# Fitting an antibody Fv to ribosome-binding factor A

A surface that mixes charged, polar and oily groups poses a problem of exchange. Burying nonpolar atoms is favorable, but a polar group stripped of its water needs a new partner. The antibody Fv described here faced such a surface on ribosome-binding factor A from Chloroflexota.

Target sequence: MNRRLDRINFTIRKILGEIISTDLSDPRLSSVISVTEVSTSPDLANASVYISVFLNEQTSDDVLKALSAASGKMQKLLSGRVRIRRIPKLTFFIDSHIDDGLRMDTLISDAIASDNK

Starting Fv: VH: DVQLQESGPSLVKPSQTLSLTCSVTGDSILSNAWSWIRKFPGNRLEYMGYVSSKGDTKYNPSLKSRISITRDTSKNQYYLDLNSVTTEDTATYYCANLAMQYWGQGTLVTVSA VL: DIVLTQSPATLSVTPGNSVSLSCRASQSDSGLLHWYQQKSHESPRLLIKATSIRMSGIPSRFSGSGSGTDFTLSINSVETEDFGMYFCQQYTQNTVTFGGGTKLEIK

The predicted pose of the binder on its target:
């Protein structure tokens, strides 16, 4: 992972955190939400955005649905605040895993695949 | 780089208010939720509370009536006020984001007559 | 609320040997547990998030496992820089809880 991509990831993480706190009014986002990590593809086409949800007044699924519904707005707002060659499409993931019914190997496989690209 | 730095008095008298500042650089106060944590003599950690990215607060029930966490977005700082301190409040105080990825270096506050 | 019990309170080990640190939650609420290292005169450092995910820059000799109420931090081939305090932590519905810590010290 190169230094430029790390700097891009850090900048996107900061700006998305601000956008979620100040520019989104969806009631499903009333919970305490932090953007903990961003992983942007080297061609800047896609970014995986990891979030933690604290004080789960909303389900993690509801938060992900709200963020996914707002992803176009967030991408547009991001384009006005960051100077990079390409503004990535945003995909959101929960940083923590709380449901015993989920397949753990699916989550591990997704993390391994993103590291191999 | 995100950096957090605690500042404030190192000595506070019993019954007074302990007031600390956390200065945040490399990140915006609005992009995270921010916490205060303290470590007592004997290495026990206690989570004190947070202020969310939207400005809402949540406090450890053990501190409920004594604690206030506030922020100033124009200075990129957030604050701890702990009222009516006793010698049992002697600890090293840390600021950190809620996900606890970034920590200040800590400041020792002694409560003594 | 949830209580995190770490054992042992102190663990003496010769460098090069492997150790396991235990953290037990009083309830199986969130199912995920975080591990921190704190060396003398330093701030805590997040080692493992979400039970088993090693943070960037953390050596591969550290690993986490567990589920339900029982969680383990494993350190394979302990090095001299590994000595210090280790804390487990959970986010619960309305609070953040730390374990009492395990002191890892040289034998």
């Amino acid at each position: 992972m190169n230094r430029r991509l790390d700097r891009i990831n850090f900048t996107i993480r900061k700006i998305l955190g601000e956008i979620i706190s100040t520019d989104l009014s969806d009631p499903r986002l009333s919970s305490v939400i932090s953007v903990t990590e961003v992983s942007t593809s080297p061609d800047l086409a896609n970014a995986s955005v990891y979030i933690s949800v604290f004080l789960n007044e909303q389900t993690s699924d509801d938060v992900l649905k709200a963020l996914s519904a707002a992803s176009g707005k967030m991408q547009k707002l991001l384009s006005g605040r960051v100077r990079i060659r390409r503004i990535p499409k945003l995909t959101f993931f929960i940083d923590s895993h709380i449901d015993d019914g989920l397949r753990m190997d699916t989550l591990i496989s997704d993390a391994i695949a993103s590291d191999n690209k | 780089d995100v950096q957090l730095q605690e500042s404030g008095p190192s000595l506070v008298k019993p019954s007074q208010t302990l007031s600390l500042t956390c200065s945040v650089t490399g990140d915006s106060i609005l992009s995270n939720a921010w916490s205060w944590i303290r470590k007592f003599p004997g290495n026990r950690l206690e989570y004190m509370g947070y202020v969310s990215s939207k400005g809402d607060t949540k406090y450890n029930p053990s501190l409920k009536s004594r604690i206030s966490i506030t922020r100033d977005t124009s200075k990129n700082q957030y604050y701890l006020d702990l009222n009516s301190v006793t010698t049992e409040d002697t600890a090293t105080y840390y600021c950190a984001n809620l996900a606890m990825q970034y920590w200040g270096q800590g400041t020792l506050v002694t409560v003594s007559a | 609320d949830i209580v995190l019990t770490q054992s042992p309170a102190t663990l003496s080990v010769t460098p090069g040997n492997s150790v396991s640190l235990s953290c037990r939650a009083s309830q199986s609420d969130s199912g995920l547990l975080h591990w921190y290292q704190q060396k003398s005169h330093e701030s805590p450092r997040l080692l493992i998030k979400a039970t088993s995910i090693r943070m960037s820059g953390i050596p591969s000799r550290f690993s986490g496992s567990g589920s339900g109420t029982d969680f383990t931090l494993s350190i394979n081939s302990v090095e001299t820089e590994d000595f210090g305090m280790y804390f487990c932590q959970q986010y619960t519905q309305n609070t953040v809880t730390f374990g009492g810590g395990t002191k890892l010290e040289i034998k």

Binding was never measured; all structures and effects came from a prediction model. Residues are numbered sequentially along each chain, without an antibody numbering scheme. Each design was compared with the parent sequence, meaning the best one so far. The starting Fv had no reliably predicted position on the target.

## Heavy-chain Asp56Lys

The Asp56Lys mutation in CDR-H2 lowered the predicted affinity. It reversed a charge, but neither version docked convincingly, so no contact could explain the decline.

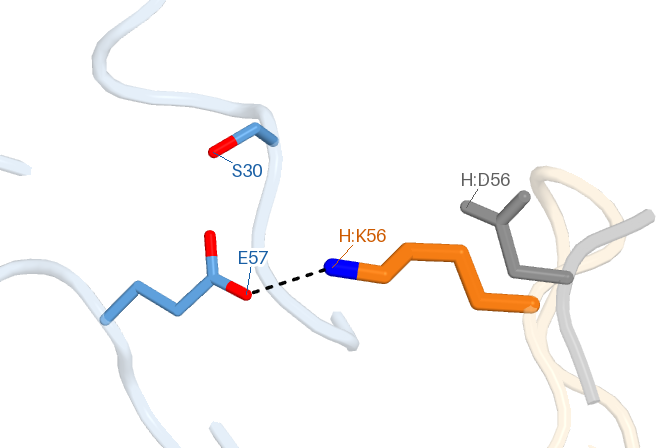
Heavy-chain Asp56Lys with target Ser30 and Glu57; close-ups show the old side chain in gray, the new in orange and target residues in blue. Dashes in these pictures mark polar contacts in a single prediction; the description keeps to bonds found in a majority of the models.

## Heavy-chain Gly26Ala + Ser53His

Upon Gly26Ala + Ser53His, the modelled complex formed less readily. Alanine restricted the backbone of CDR-H1 and histidine added bulk to CDR-H2, but their effects could not be separated.

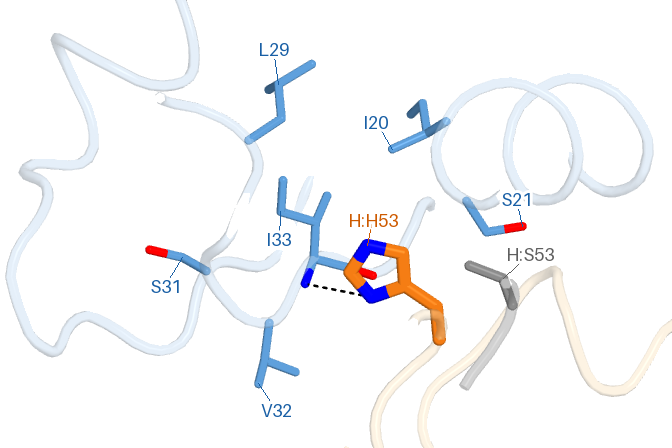
Heavy-chain Ser53His with target Ile20, Ser21, Val32 and Ile33.

## Heavy-chain Ser31Lys + Lys54Phe

With Ser31Lys + Lys54Phe, predicted binding came out weaker than for the parent sequence. CDR-H1 gained a positive charge and CDR-H2 traded one for an aromatic ring, yet the Fv remained unsettled.

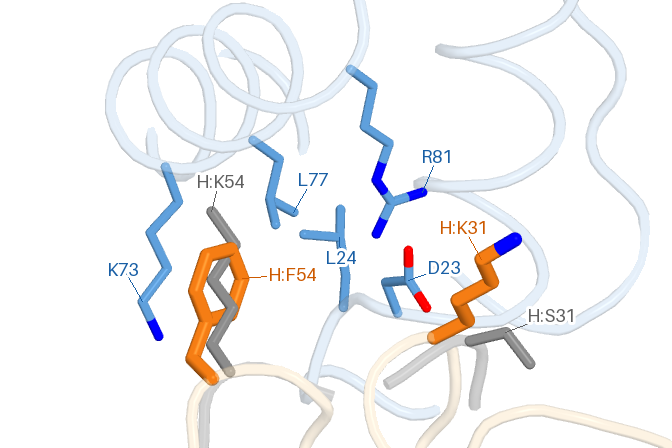
Heavy-chain Ser31Lys + Lys54Phe with target Asp23, Leu24 and Arg81, the old binder overlaid on the new pose.

## Heavy-chain Asp27Asn

Asp27Asn reduced the computed affinity. The amide kept the shape of this CDR-H1 side chain while removing its charge, which hinted that the charge was useful, although no dependable pose showed a partner.

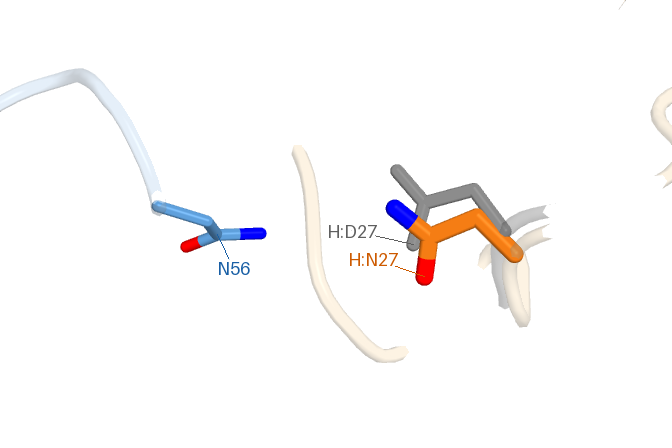
Heavy-chain Asp27Asn with target Asn56, the old binder overlaid on the new pose.

## Heavy-chain Asp27Gln + Leu30Lys

After Asp27Gln + Leu30Lys, the complex was predicted to form less readily. Both mutations made CDR-H1 more positive, and the docking stayed uncertain.

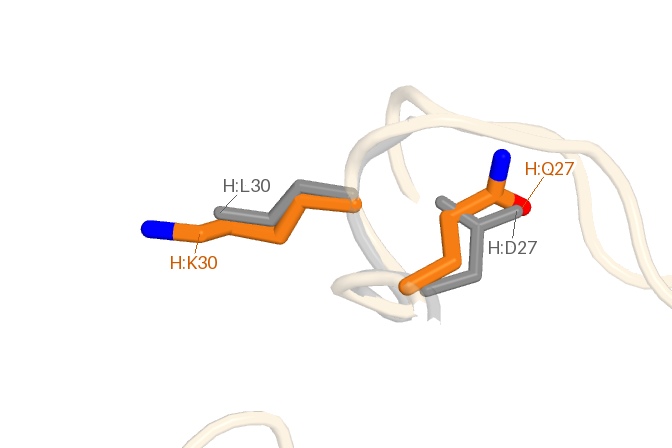
Heavy-chain Asp27Gln + Leu30Lys, the old binder overlaid on the new pose, with no target residue near enough to draw.

## Heavy-chain Asp27Tyr + Ser28Arg

With Asp27Tyr + Ser28Arg, modelled binding was weaker than for the parent sequence. Tyrosine and arginine are common at antibody interfaces, but here they established no credible one.

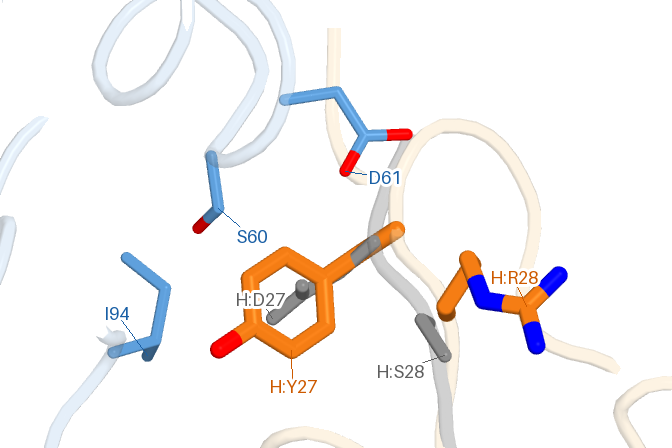
Heavy-chain Asp27Tyr + Ser28Arg with target Ser60, Asp61 and Ile94, the old binder overlaid on the new pose.

## Heavy-chain Asp27Thr

Predicted affinity fell with Asp27Thr. A small hydroxyl-bearing side chain apparently could not stand in for the carboxylate, though the pose was too doubtful to show why.

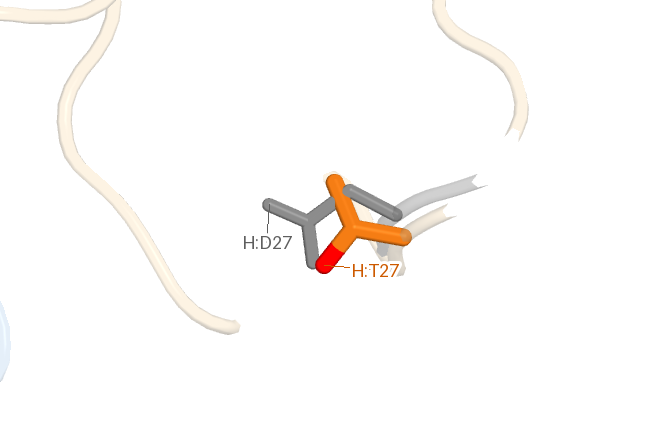
Heavy-chain Asp27Thr, the old binder overlaid on the new pose, with no target residue within drawing range.

## Heavy-chain Asp27Val

Upon Asp27Val, the computed complex formed less readily. This nonpolar counterpart of threonine also left the Fv without a clear position. Every replacement had removed the negative charge, a possible common cause, and the starting Fv remained the parent sequence.

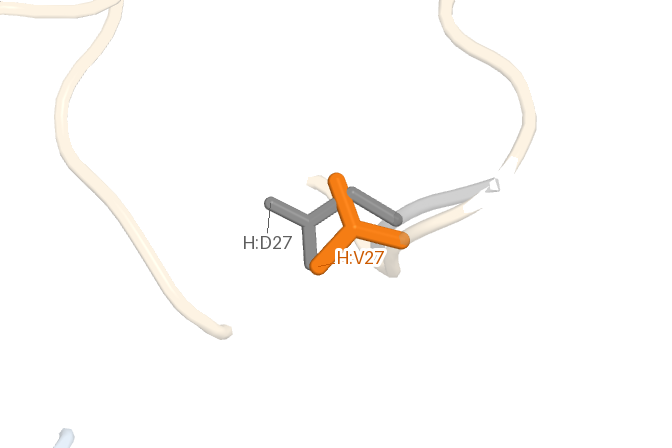
Heavy-chain Asp27Val, the old binder overlaid on the new pose, with no target residue close by.

## Light-chain Leu32Pro

With Leu32Pro in CDR-L1, predicted binding came out stronger than for the parent sequence. A credible pose emerged, in which the proline rested against His97 in a target loop. Proline limits backbone motion and offers a compact nonpolar face, and either property may have helped. The mutation was carried forward.

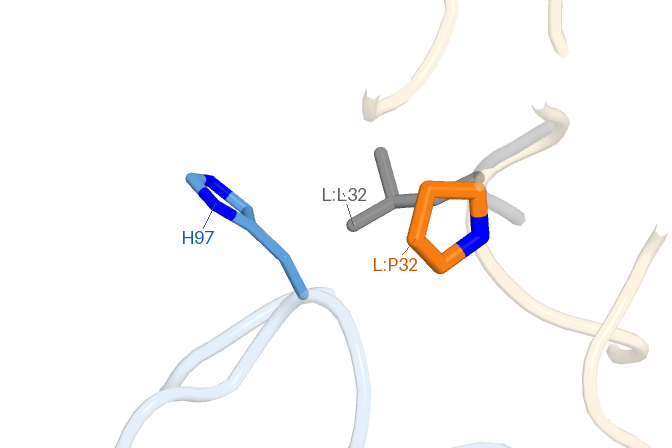
Light-chain Leu32Pro with target His97, the old binder overlaid on the new pose.

## Heavy-chain Ala99Trp

Ala99Trp in CDR-H3 sharply lowered the predicted affinity. The alanine had lain against target Ile98, whereas with tryptophan the Fv lost its defined pose. A space that suited a methyl group probably could not hold an indole ring. Alanine stayed.

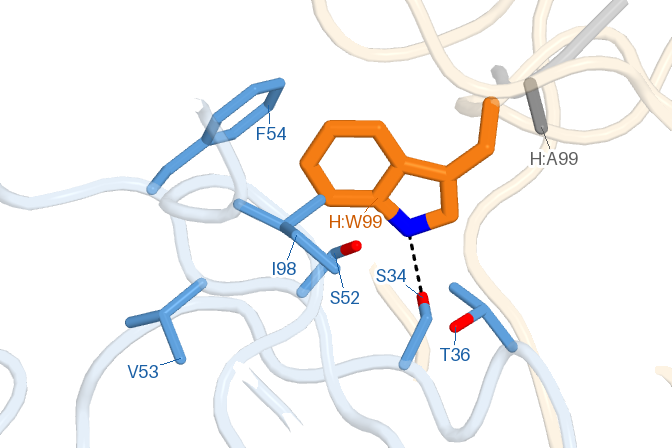
Heavy-chain Ala99Trp with target Ser34, Thr36, Phe54 and Ile98.

## Light-chain Ala50His

Upon Ala50His in CDR-L2, the complex was predicted to form far more readily. Alanine had touched target His97; histidine lay against Ser96 instead, and the Fv shifted. Light-chain Lys49 gained a salt bridge to target Asp95, light-chain Tyr91 moved from target Ile98 to Phe54, and heavy-chain Tyr50 met target Val32.

In exchange, light-chain Pro32 left target His97, and heavy-chain Ser53 lost its hydrogen bond to the backbone of target Ile33. The benefit therefore probably reflected the whole rearrangement, which paired opposite charges and placed aromatic rings on nonpolar groups. This design became the parent sequence.

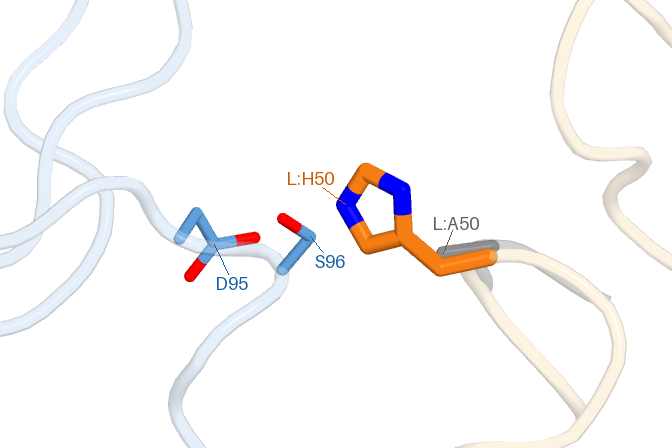
Light-chain Ala50His with target Asp95 and Ser96, the old binder overlaid on the new pose.

## Heavy-chain Leu30Ile + Ala33Ser

With Leu30Ile + Ala33Ser in CDR-H1, computed binding was stronger than for the parent sequence. Position 30 kept its backbone hydrogen bond to target Ser21, while its side chain moved along that helix from Thr22 to Glu18. Ala33 had grazed target Val32 and Ser34; serine grazed only Val32.

Isoleucine, which branches closer to the backbone, may have fitted the helix better, but neither mutation could be credited alone. Both were retained.

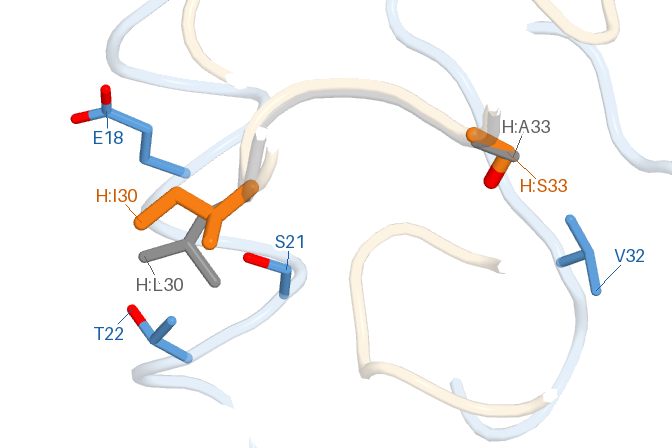
Heavy-chain Leu30Ile + Ala33Ser with target Glu18, Ser21, Thr22 and Val32.

## Heavy-chain Asn32Asp

Asn32Asp in CDR-H1 left the predicted affinity about level. Asparagine had only brushed target Arg13 and Ser34. Aspartate made a hydrogen bond to Ser34, but heavy-chain Ser31 lost its packing against target Glu18. Gain and loss may have cancelled, and Asn32 was kept.

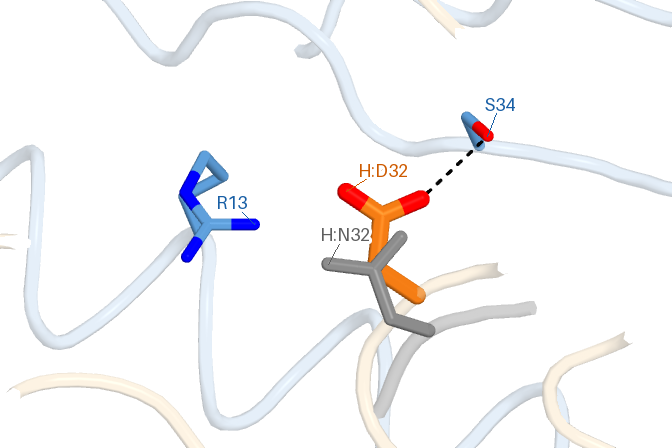
Heavy-chain Asn32Asp with target Arg13 and Ser34.

## Heavy-chain Ser33Asn

Upon Ser33Asn, the modelled complex formed more readily. Where serine had scarcely reached target Val32, asparagine packed against it and formed hydrogen bonds to the Ile33 backbone and to Ser34. A longer side chain that can both donate and accept hydrogen bonds appeared well matched to this target strand. The design became the parent sequence.

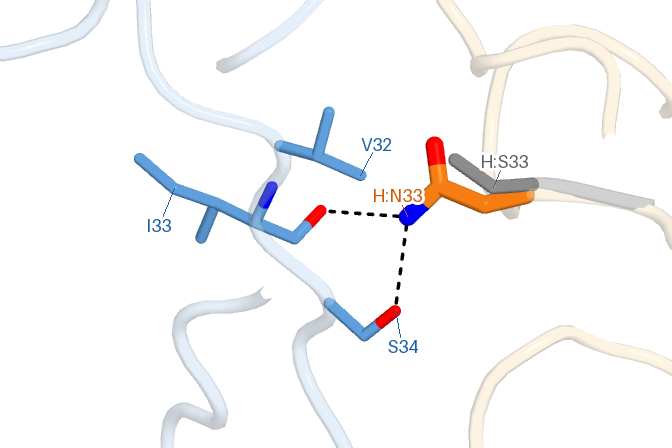
Heavy-chain Ser33Asn with target Val32, Ile33 and Ser34.

## Heavy-chain Asn33Ala

With Asn33Ala, predicted binding came out weaker than for the parent sequence. Restoring the original alanine removed the hydrogen bonds and left only glancing contact with target Val32 and Ser34. Asparagine had now surpassed both smaller residues, supporting the inference that its reach and amide group mattered. It stayed.

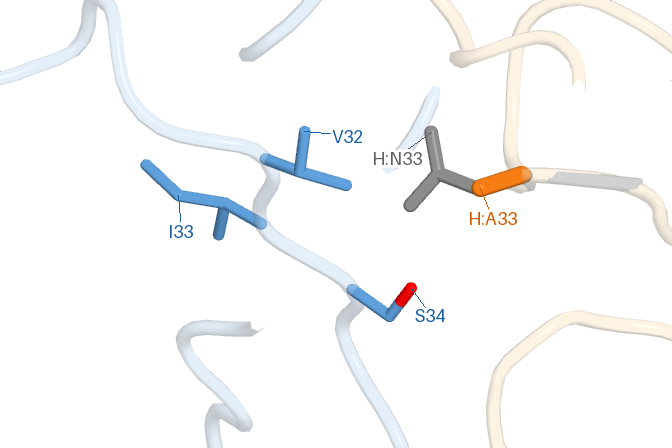
Heavy-chain Asn33Ala with target Val32, Ile33 and Ser34.

## Heavy-chain Ser28Thr

The computed affinity was essentially unchanged by Ser28Thr in CDR-H1. Both residues packed against target Glu18 and hydrogen-bonded to it. The shared hydroxyl presumably did the work, with the added methyl contributing little. Serine was retained.

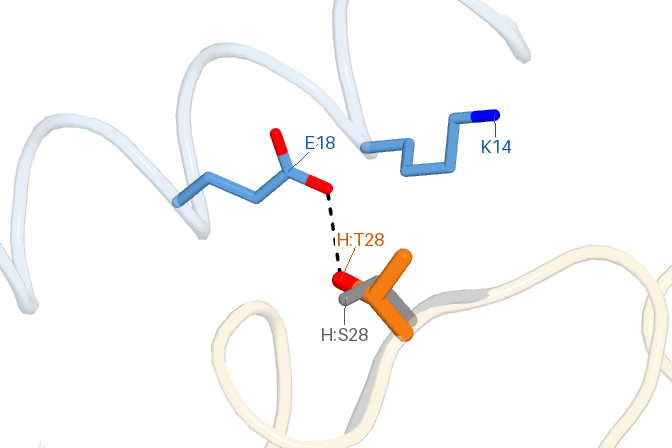
Heavy-chain Ser28Thr with target Lys14 and Glu18.

## Light-chain Lys49Arg

Upon Lys49Arg in the framework, the complex was predicted to form about as readily as before. Arginine preserved the salt bridge to target Asp95 and also reached Glu37, but heavy-chain Ser28 lost its hydrogen bond to target Glu18. That distant loss may have offset the added pairing. Lysine was kept.

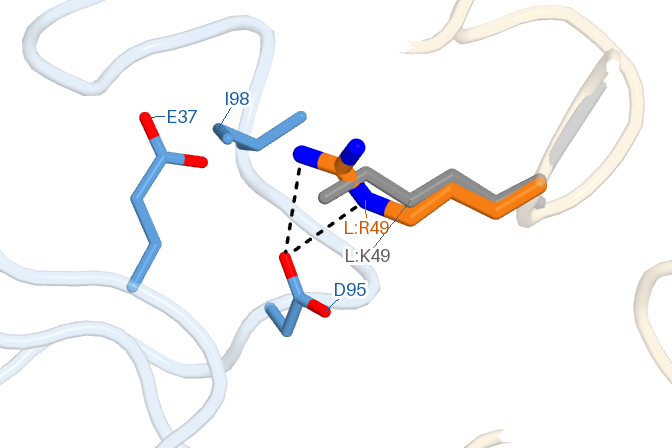
Light-chain Lys49Arg with target Glu37, Asp95 and Ile98.

## The resulting Fv

The best design arose at the Ser33Asn step. Relative to the start, it carried heavy-chain Leu30Ile + Ala33Asn and light-chain Leu32Pro + Ala50His. Its predicted binding was far stronger, and its interface was modelled with confidence.

Final Fv: VH: DVQLQESGPSLVKPSQTLSLTCSVTGDSIISNNWSWIRKFPGNRLEYMGYVSSKGDTKYNPSLKSRISITRDTSKNQYYLDLNSVTTEDTATYYCANLAMQYWGQGTLVTVSA VL: DIVLTQSPATLSVTPGNSVSLSCRASQSDSGPLHWYQQKSHESPRLLIKHTSIRMSGIPSRFSGSGSGTDFTLSINSVETEDFGMYFCQQYTQNTVTFGGGTKLEIK

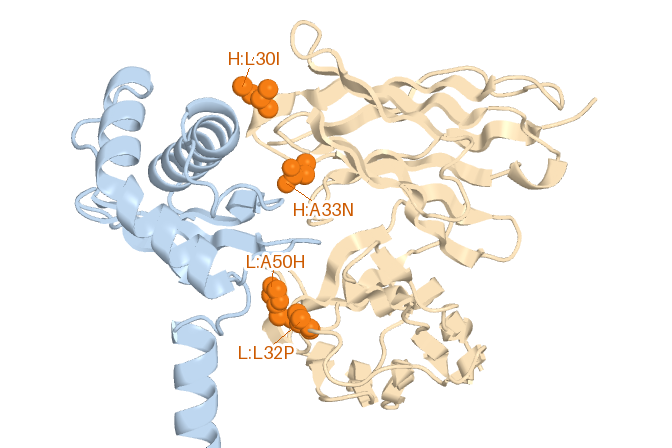
The whole final complex, with the target in pale blue, the binder in pale orange and side chains that differ from the start as orange spheres.

## What this target asks of a binder

Along the target's helical surface, the predictions favored an acid at heavy-chain position 27, which ultimately formed a salt bridge with target Arg13. They also favored a small hydroxyl at heavy-chain 28 for target Glu18. Heavy-chain Ile30 and Ser31 lay along this helix, with heavy-chain Lys54 against target Ser21. At the target's Val32 to Ser34 segment, the preferred partner was an amide at heavy-chain 33.

Around target Asp95 and Ser96, the predictions favored a positive charge at light-chain 49 and histidine at light-chain 50, which in the final model also hydrogen-bonded to the Asp95 backbone. Hydrophobic side chains covered the nonpolar patches, although these residues were never varied. Heavy-chain Tyr50 met target Val32 and Leu55, heavy-chain Leu98 and light-chain Tyr91 met Phe54, and light-chain Ile53 met His97 and Ile98. Light-chain Pro32 had helped early, but lost its direct contact.

In the heavy chain, the predictions argued against tryptophan at 99, against shrinking Asn33 and against replacing Asp27, though that last position was probed only before a reliable pose existed. An extra hydrogen bond or salt bridge brought no clear predicted gain when a contact elsewhere was lost.